Review of a minibinder against a Vampirovibrio pentapeptide repeat-containing protein

Target sequence: MADSHALNLIQEERYLEFNNYVDNAGGVVDLTGAHLRAYDLRKFKLQKADLSGAYLRSADLRSLDLSLARLDGASMKEAKVSGVLFPRYLSAQEIQLSLTFGTRLRADLQLMSLE

Starting binder sequence: QSLSREERLDRGLRIAIREYDRYIQGSLSREEIAEKARRRLSPEDFQLLADYYREKEASRESLSPEDREILEAIKFLLEALQ

Predicted complex (target, then binder):
């Protein structure tokens, strides 16, 4: 379940307070299952966010570094993703399917094993 | 920094969509949405949304279901401010 305080700060566009809150927690924040359709997330520190199962349809994620975030099970149909760094365990095919059809992102075990 | 007309419209559309979703889910009342919208959008932003609505509504029969949903969200937001 998402951190309700953190989610409220996103919903109210209070990114400076959100970022300070996240910094005080070592960079981590629980946004599991968060309903974030159409939100502009570009000013929020989400680098180590747990966005597992989040609903990100049409969200604006451009230029975010999400390489250390959890995104398994999230869906992001029509999200804006140019310049995003995705976690390495998500294949390009899986990302494209989610962007196009809204399928939930699945970890690619082969890409995880290439370390 | 000032936003372009397109950026202002995009921001307004996003607000309309997300607040309409919260209304449909029963999380916010019509009055709460109107108050939030007045805090976030200028009269110029509302005019951009109204213009967009008018232009798209004129061709409603050719719109995708998703675009029609967006129009409903805009209509709801603008009516909440009356």
């Amino acid at each position: 379940m998402a951190d309700s305080h953190a989610l409220n700060l996103i919903q109210e566009e209070r990114y400076l307070e959100f970022n300070n809150y996240v910094d005080n927690a070592g960079g981590v924040v629980d946004l599991t299952g968060a309903h974030l359709r159409a939100y502009d997330l570009r000013k929020f520190k989400l680098q180590k966010a747990d966005l597992s199962g989040a609903y990100l349809r049409s969200a604006d994620l451009r230029s975010l570094d999400l390489s250390l975030a959890r995104l398994d099970g999230a869906s992001m149909k029509e999200a804006k993703v140019s310049g995003v760094l995705f976690p390495r365990y998500l294949s390009a095919q899986e990302i494209q399917l989610s962007l196009t059809f809204g399928t939930r992102l699945r970890a690619d075990l082969q890409l995880m094993s290439l370390e | 920094q000032s936003l372009s007309r397109e950026e202002r419209l995009d921001r307004g559309l996003r607000i309309a969509i997300r607040e309409y979703d919260r209304y449909i889910q029963g999380s916010l009342s019509r009055e709460e949405i109107a108050e939030k919208a007045r805090r976030r959008l200028s009269p110029e932003d509302f005019q951009l949304l109204a213009d967009y609505y008018r232009e798209k509504e004129a061709s409603r029969e050719s719109l995708s279901p998703e675009d029609r949903e967006i129009l409903e969200a805009i209509k709801f937001l603008l009516e909440a401010l009356q």

All structures and outcomes described here were predicted by computation, and none was measured in an experiment.

1. The first mutant changed binder glutamine 25 to leucine and serine 59 to arginine. Gln25, on helix 1, had only grazed target His35, and Ser59, on helix 3, had no lasting target contact. With these mutations, the binder was expected to bind more tightly than the start, and it became the working design. Leu25 rested against target His35, binder Asp21 gained a hydrogen bond to that same histidine, and Arg59 found no partner. A nonpolar side chain covering the histidine ring was a plausible cause, although this mutant did not separate the two mutations.

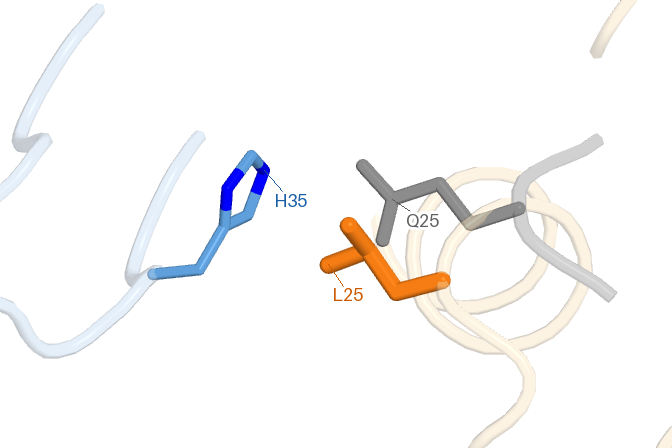
Glutamine 25 to leucine beside target His35, with the old side chain in gray, the new one in orange and the target in blue. Dashes in these pictures mark polar contacts in a single prediction; some don't hold up in repeat predictions, and the text doesn't count them.

2. Binder serine 27, a loop residue with no persistent target contact, was changed to glutamate. The Glu27 mutant probably bound more strongly, according to the prediction, and was carried forward as the working design. Glu27 only brushed target Gln11, while binder Arg40 gained a hydrogen bond to the Gln11 backbone and lost a salt bridge to target Glu13. The benefit may therefore have been indirect, with the new negative charge influencing where Arg40 lay.

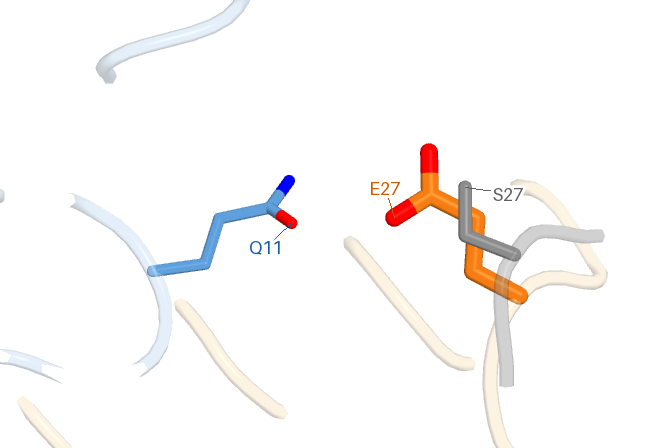
Serine 27 to glutamate, with target Gln11.

3. This mutant changed arginine 14 to tyrosine, isoleucine 17 to valine, arginine 40 to asparagine and glutamate 69 to proline. On helix 1, Arg14 had hydrogen-bonded to the backbone of target Ala38 and Ser58, and Ile17 had lain against target Arg37 and Ala38. Arg40, on helix 2, had engaged the target's Gln11 backbone and Glu12, while Glu69, on helix 4, had paired with target Arg37. With all four in place, the modelled binder appeared to fall far short of the working design. It could not be placed reliably on the target. Lost polar contacts or a helix-disrupting proline could have been responsible.

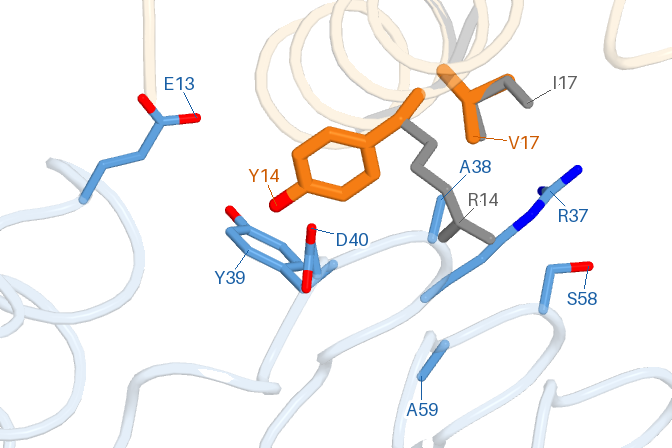
Arginine 14 to tyrosine and isoleucine 17 to valine, laid onto the working design's pose near target Arg37, Ala38, Tyr39 and Ser58.

4. Binder glutamate 35, on helix 2 and without a regular target partner, was changed to alanine. The predicted result for binding was essentially no change from the working design, which kept Glu35. Alanine made no lasting contact either. It suits a helix well, and probably removed nothing the interface used.

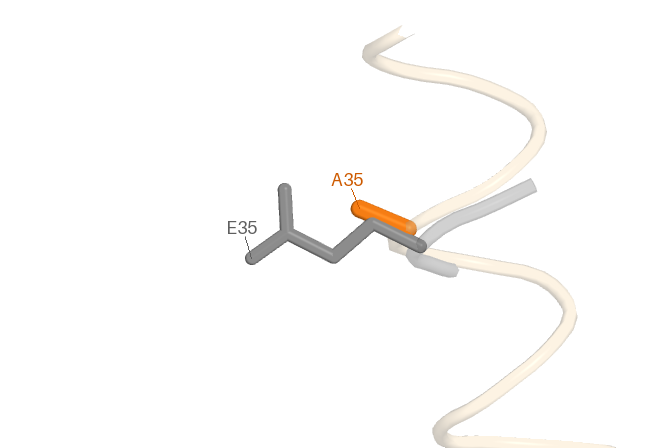
Glutamate 35 to alanine, with no target residue near enough to draw.

5. Binder arginine 18, on helix 1, was changed to phenylalanine. It had lain against target Glu13 and Tyr39 and formed a salt bridge with Glu13. After this mutation, the complex was predicted to form far less readily, so Arg18 stayed. No dependable bound arrangement emerged. A broad, rigid ring may have fitted poorly beside target Tyr39, although the mutation altered shape and charge at once.

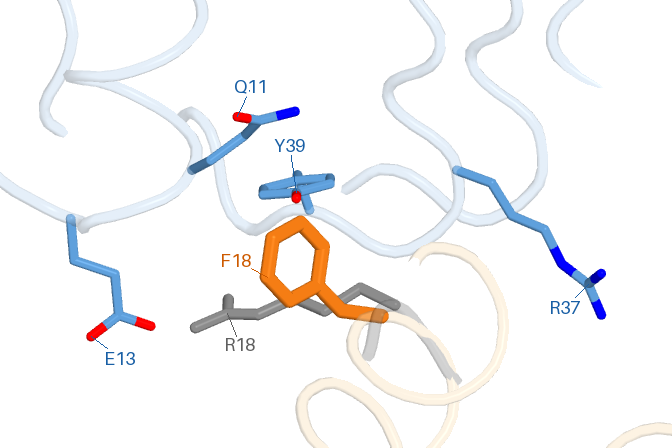
Arginine 18 to phenylalanine, laid onto the working design's pose near target Gln11, Glu13, Arg37 and Tyr39.

6. The next mutant changed arginine 22 to serine and glutamate 27 to isoleucine. Arg22, on helix 1, had leaned on and hydrogen-bonded to target Gln11 while forming a salt bridge with target Glu12. Glu27 had lightly touched Gln11. On the prediction, I'd call this pair a heavy loss for binding, and it was dropped. Its position on the target was uncertain. Serine probably could not reach the arginine's partners, but replacing Glu27 may also have mattered.

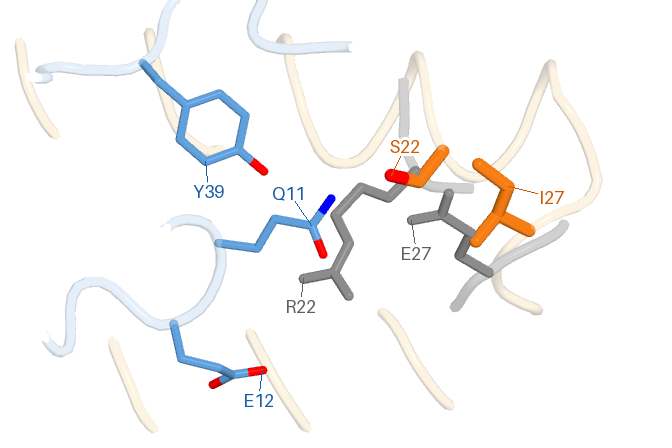
Arginine 22 to serine and glutamate 27 to isoleucine, with target Gln11, Glu12 and Tyr39.

7. Four mutations came together: isoleucine 17 to tyrosine, arginine 18 to valine, arginine 22 to leucine and glutamate 66 to tryptophan. Ile17 had touched target Arg37 and Ala38, Arg18 target Glu13 and Tyr39, and Arg22 target Gln11 and Glu12. Glu66, on helix 4, had lain against target Arg57 in a salt bridge. With these mutations, the binder was expected to bind far less tightly, and the working design stood. No new contacts could be trusted. Added aromatic bulk and lost charge pairs were both plausible causes.

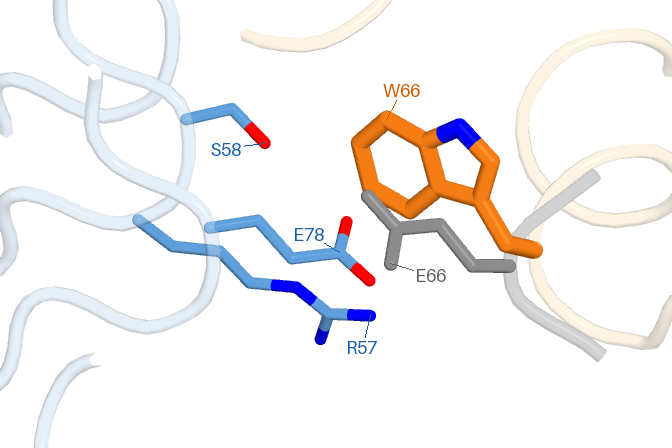
Glutamate 66 to tryptophan, with target Arg57, Ser58 and Glu78.

8. Binder serine 29, a loop residue with no sustained target contact, was changed to threonine. The Thr29 mutant was predicted to bind about as strongly as the working design and was not adopted. Threonine likewise found no partner. It preserved the hydroxyl and added only a methyl group, which the loop apparently accommodated.

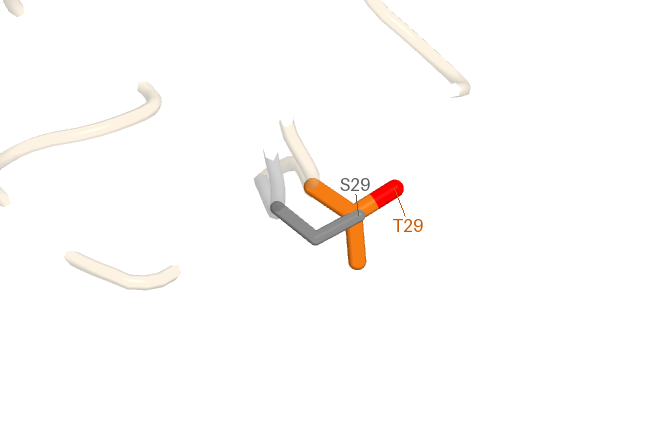
Serine 29 to threonine, with no target residue within drawing distance.

9. This mutant changed arginine 18 to glutamate and glutamate 69 to aspartate. Arg18 had paired with target Glu13 and touched target Tyr39, while Glu69 had paired with target Arg37. With both in place, the binder appeared in the model to underperform the working design by a wide margin, and neither was kept. No reliable complex emerged. Glu18 may have repelled target Glu13, and the shorter Asp69 may have struggled to reach target Arg37.

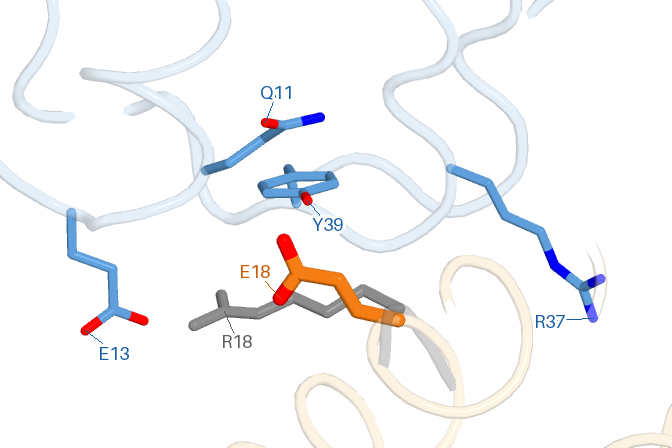
Arginine 18 to glutamate, overlaid on the working design's pose with target Gln11, Glu13, Arg37 and Tyr39.

10. The mutations here were arginine 14 to lysine, arginine 18 to glutamine, arginine 22 to glutamate and lysine 36 to aspartate. Arg14 had bonded to the target backbone at Ala38 and Ser58, and Arg18 had paired with target Glu13. Arg22 and Lys36, the latter on helix 2, had shared target Glu12. The computed verdict on binding was a large regression from the working design, which was retained. The mutant's placement was unresolved. Putting acids where two basic side chains had met Glu12 probably caused repulsion, though no mutation was isolated.

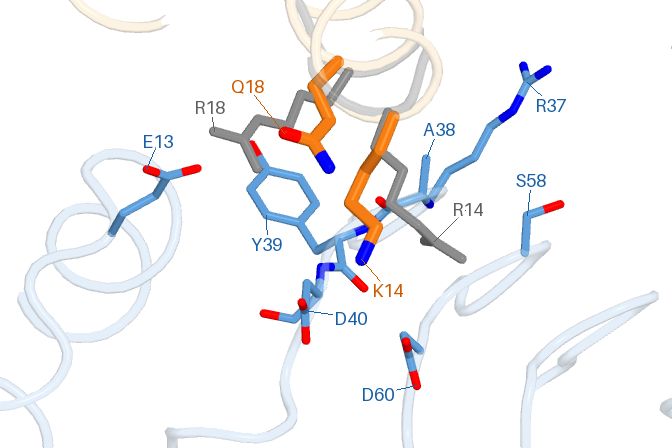
Arginine 14 to lysine and arginine 18 to glutamine, overlaid on the working design's pose near target Glu13, Ala38, Tyr39 and Ser58.

11. This mutant changed isoleucine 17 to phenylalanine, glutamate 27 to serine, lysine 36 to glutamate and lysine 75 to arginine. Ile17 had rested on target Arg37 and Ala38, Glu27 had grazed target Gln11, and Lys36 had paired with target Glu12. Lys75, on helix 4, had no regular partner. With these mutations, the complex was expected to form much less readily, and they were discarded. The model gave no trustworthy contacts. Crowding at position 17, charge reversal at 36 and undoing the earlier gain at 27 could each have contributed.

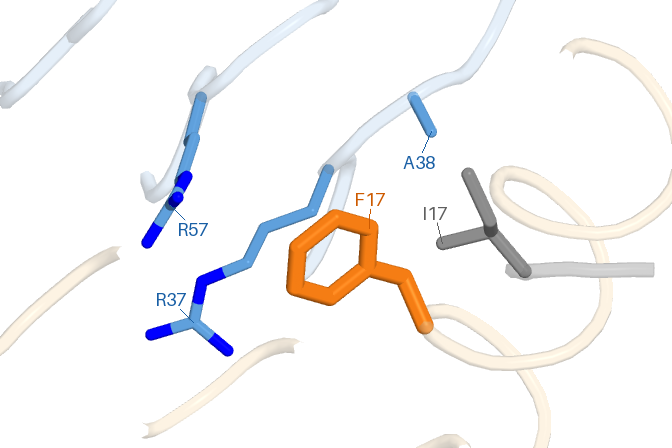
Isoleucine 17 to phenylalanine, with target Arg37, Ala38 and Arg57.

12. Binder leucine 25, which had rested against target His35, was changed back to glutamine. I'd call this reversion a loss for predicted binding, and Leu25 stayed. Gln25 made no lasting contact and binder Asp21 lost its hydrogen bond to His35, although binder Arg40 regained a salt bridge to target Glu13. Because binder Arg59 remained, this mutant isolated the leucine's value. It suggested that Leu25 both covered the histidine and steadied it for Asp21.

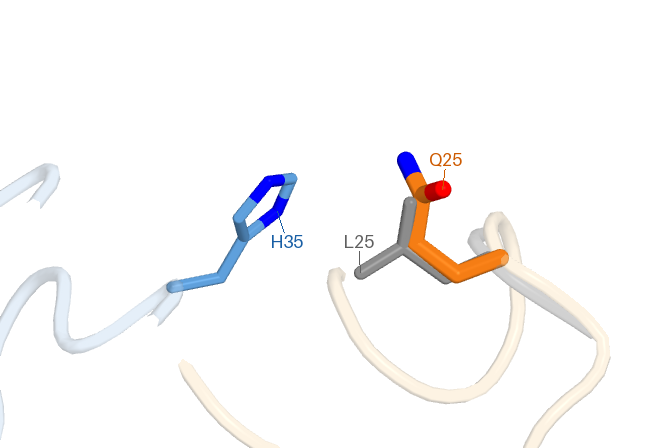
Leucine 25 to glutamine, with target His35.

13. The next set was aspartate 21 to isoleucine, arginine 22 to asparagine, lysine 36 to tyrosine and glutamate 69 to asparagine. Asp21, on helix 1, had touched and hydrogen-bonded to target His35 and, like Glu69, paired with target Arg37. Arg22 had engaged target Gln11 and shared target Glu12 with Lys36. With this set, the binder was expected to bind much less tightly, leaving the working design unchanged. No convincing bound position was found. Neutralizing partners of both Arg37 and Glu12 was a likely reason.

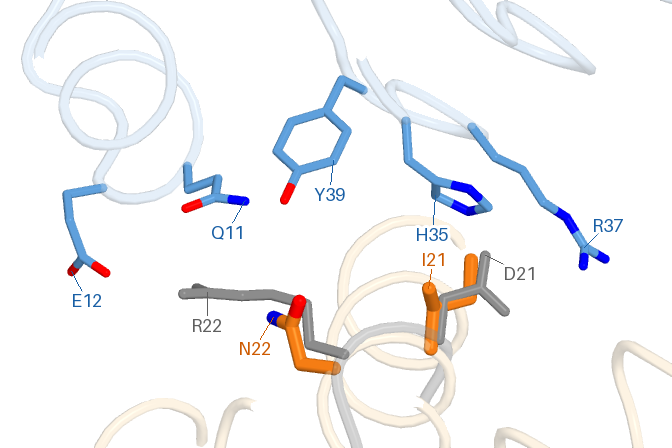
Aspartate 21 to isoleucine and arginine 22 to asparagine, laid onto the working design's pose near target Gln11, Glu12, His35 and Arg37.

14. This mutant changed aspartate 21 to tryptophan, arginine 22 to alanine, lysine 36 to asparagine and glutamate 66 to histidine. Asp21 had held target His35 and Arg37, Arg22 target Gln11 and Glu12, Lys36 target Glu12, and Glu66 target Arg57. By the prediction, the mutant probably bound far less strongly, and it was set aside. Its contacts could not be established. The loss of several salt bridges may have been compounded by tryptophan crowding His35.

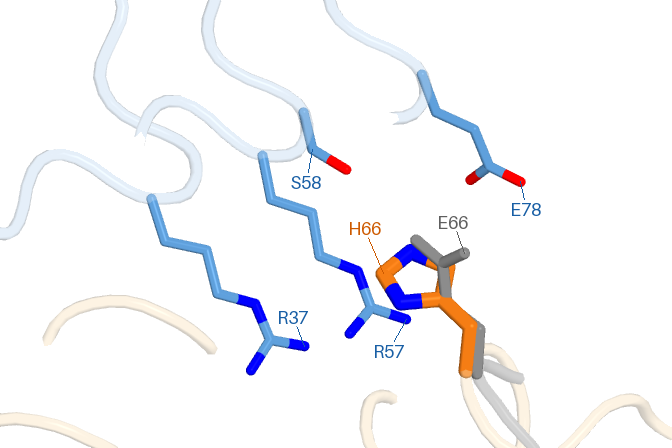
Glutamate 66 to histidine, overlaid on the working design's pose with target Arg37, Arg57, Ser58 and Glu78.

15. Binder leucine 25, in contact with target His35, was changed to phenylalanine. With Phe25 in place, the modelled binder appeared to underperform the working design, which kept leucine. Phenylalanine still lay against His35, so the contacts did not explain the difference. Leucine's smaller, more adaptable shape may simply have fitted better.

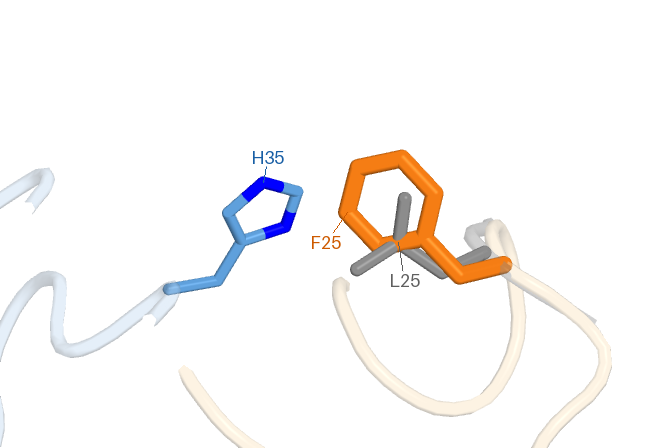
Leucine 25 to phenylalanine, with target His35.

16. This mutant changed arginine 18 to isoleucine, glutamate 19 to methionine, serine 29 to threonine and isoleucine 74 to valine. Arg18 had touched target Tyr39 and paired with target Glu13. Binder Glu19 on helix 1, Ser29 in the loop and Ile74 on helix 4 had no lasting target contacts. The computed verdict on binding was a large improvement, and all four mutations entered the working design. Ile18 nestled against target Ala38 and Tyr39, the other three still had no partners, and binder Glu66 lost its packing and salt bridge with target Arg57. A compact nonpolar fit at position 18 was the likeliest explanation, and Thr29 had been neutral alone. However, Ile18 was not tested separately, so indirect help from the others remained possible.

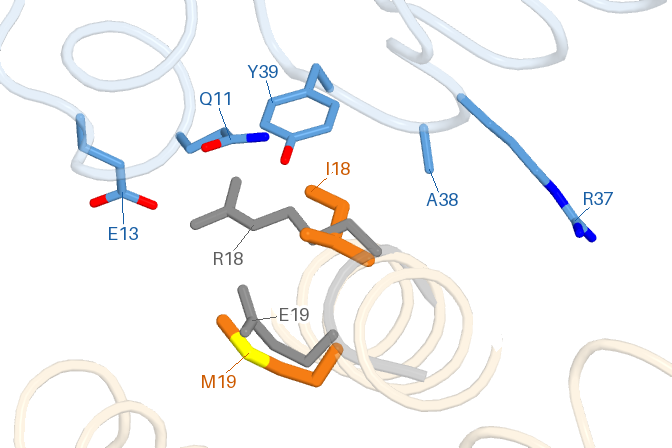
Arginine 18 to isoleucine and glutamate 19 to methionine, near target Glu13, Ala38 and Tyr39.

17. This mutant changed aspartate 10 to valine and glutamate 27 to asparagine. Asp10, on helix 1, had formed a salt bridge with target Lys80, and Glu27 had brushed target Gln11. After both mutations, the complex was predicted to form far less readily, and neither was kept. The binder could not be positioned with any certainty. Losing the pairing with Lys80 was a plausible cause, but could not be separated from losing Glu27.

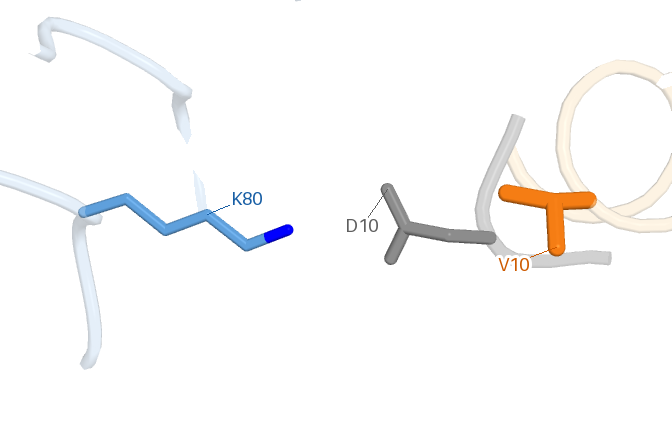
Aspartate 10 to valine, with target Lys80.

The best design overall was mutant 16, predicted to bind far better than the start. It carried Ile18, Met19, Leu25, Glu27, Thr29, Arg59 and Val74.

Final binder sequence: QSLSREERLDRGLRIAIIMYDRYILGELTREEIAEKARRRLSPEDFQLLADYYREKEARRESLSPEDREILEAVKFLLEALQ

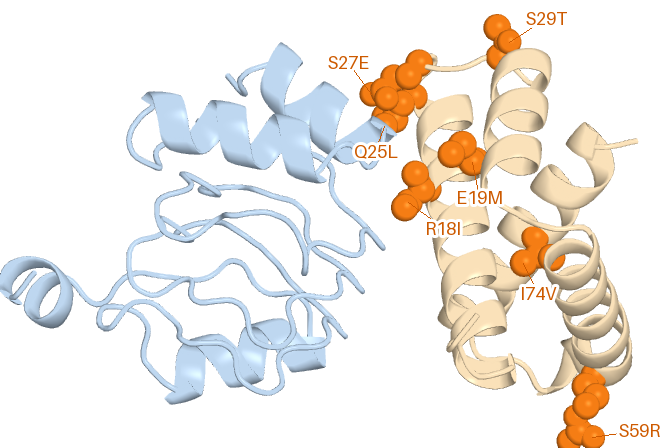
The whole final complex, with the target in pale blue, the binder in pale orange and side chains that differ from the start as orange spheres.

The predictions favored medium-sized aliphatic side chains along binder helix 1, facing the target's loops: Ile17 against target Arg37 and Ala38, Ile18 against target Ala38 and Tyr39, and Leu25 against target His35. Single mutations directly supported Leu25 and, in the following loop, Glu27 near target Gln11. The case for Ile17 and Ile18 rested on contacts and combined mutations.

Around these, the predictions favored complementary charges. Binder Asp10 paired with target Lys80, Asp21 with target Arg37 while also bonding to His35, Glu66 with target Lys77, and Glu69 with target Arg37 and Arg57. Basic binder residues Arg22, Lys36 and Arg40 engaged the target's Gln11 to Glu13 stretch, while Arg14 hydrogen-bonded to the target backbone at Ala38 and Ser58. These positions were mutated only in groups, so their individual worth remained uncertain, and the best design did without the salt bridge from position 18.

The predictions argued against phenylalanine at binder position 18 or 25, glutamine at 25, and combinations that put aromatic bulk at 17 or removed or reversed several interface charges. They favored compact nonpolar contacts at 17, 18 and 25 with the surrounding charges preserved.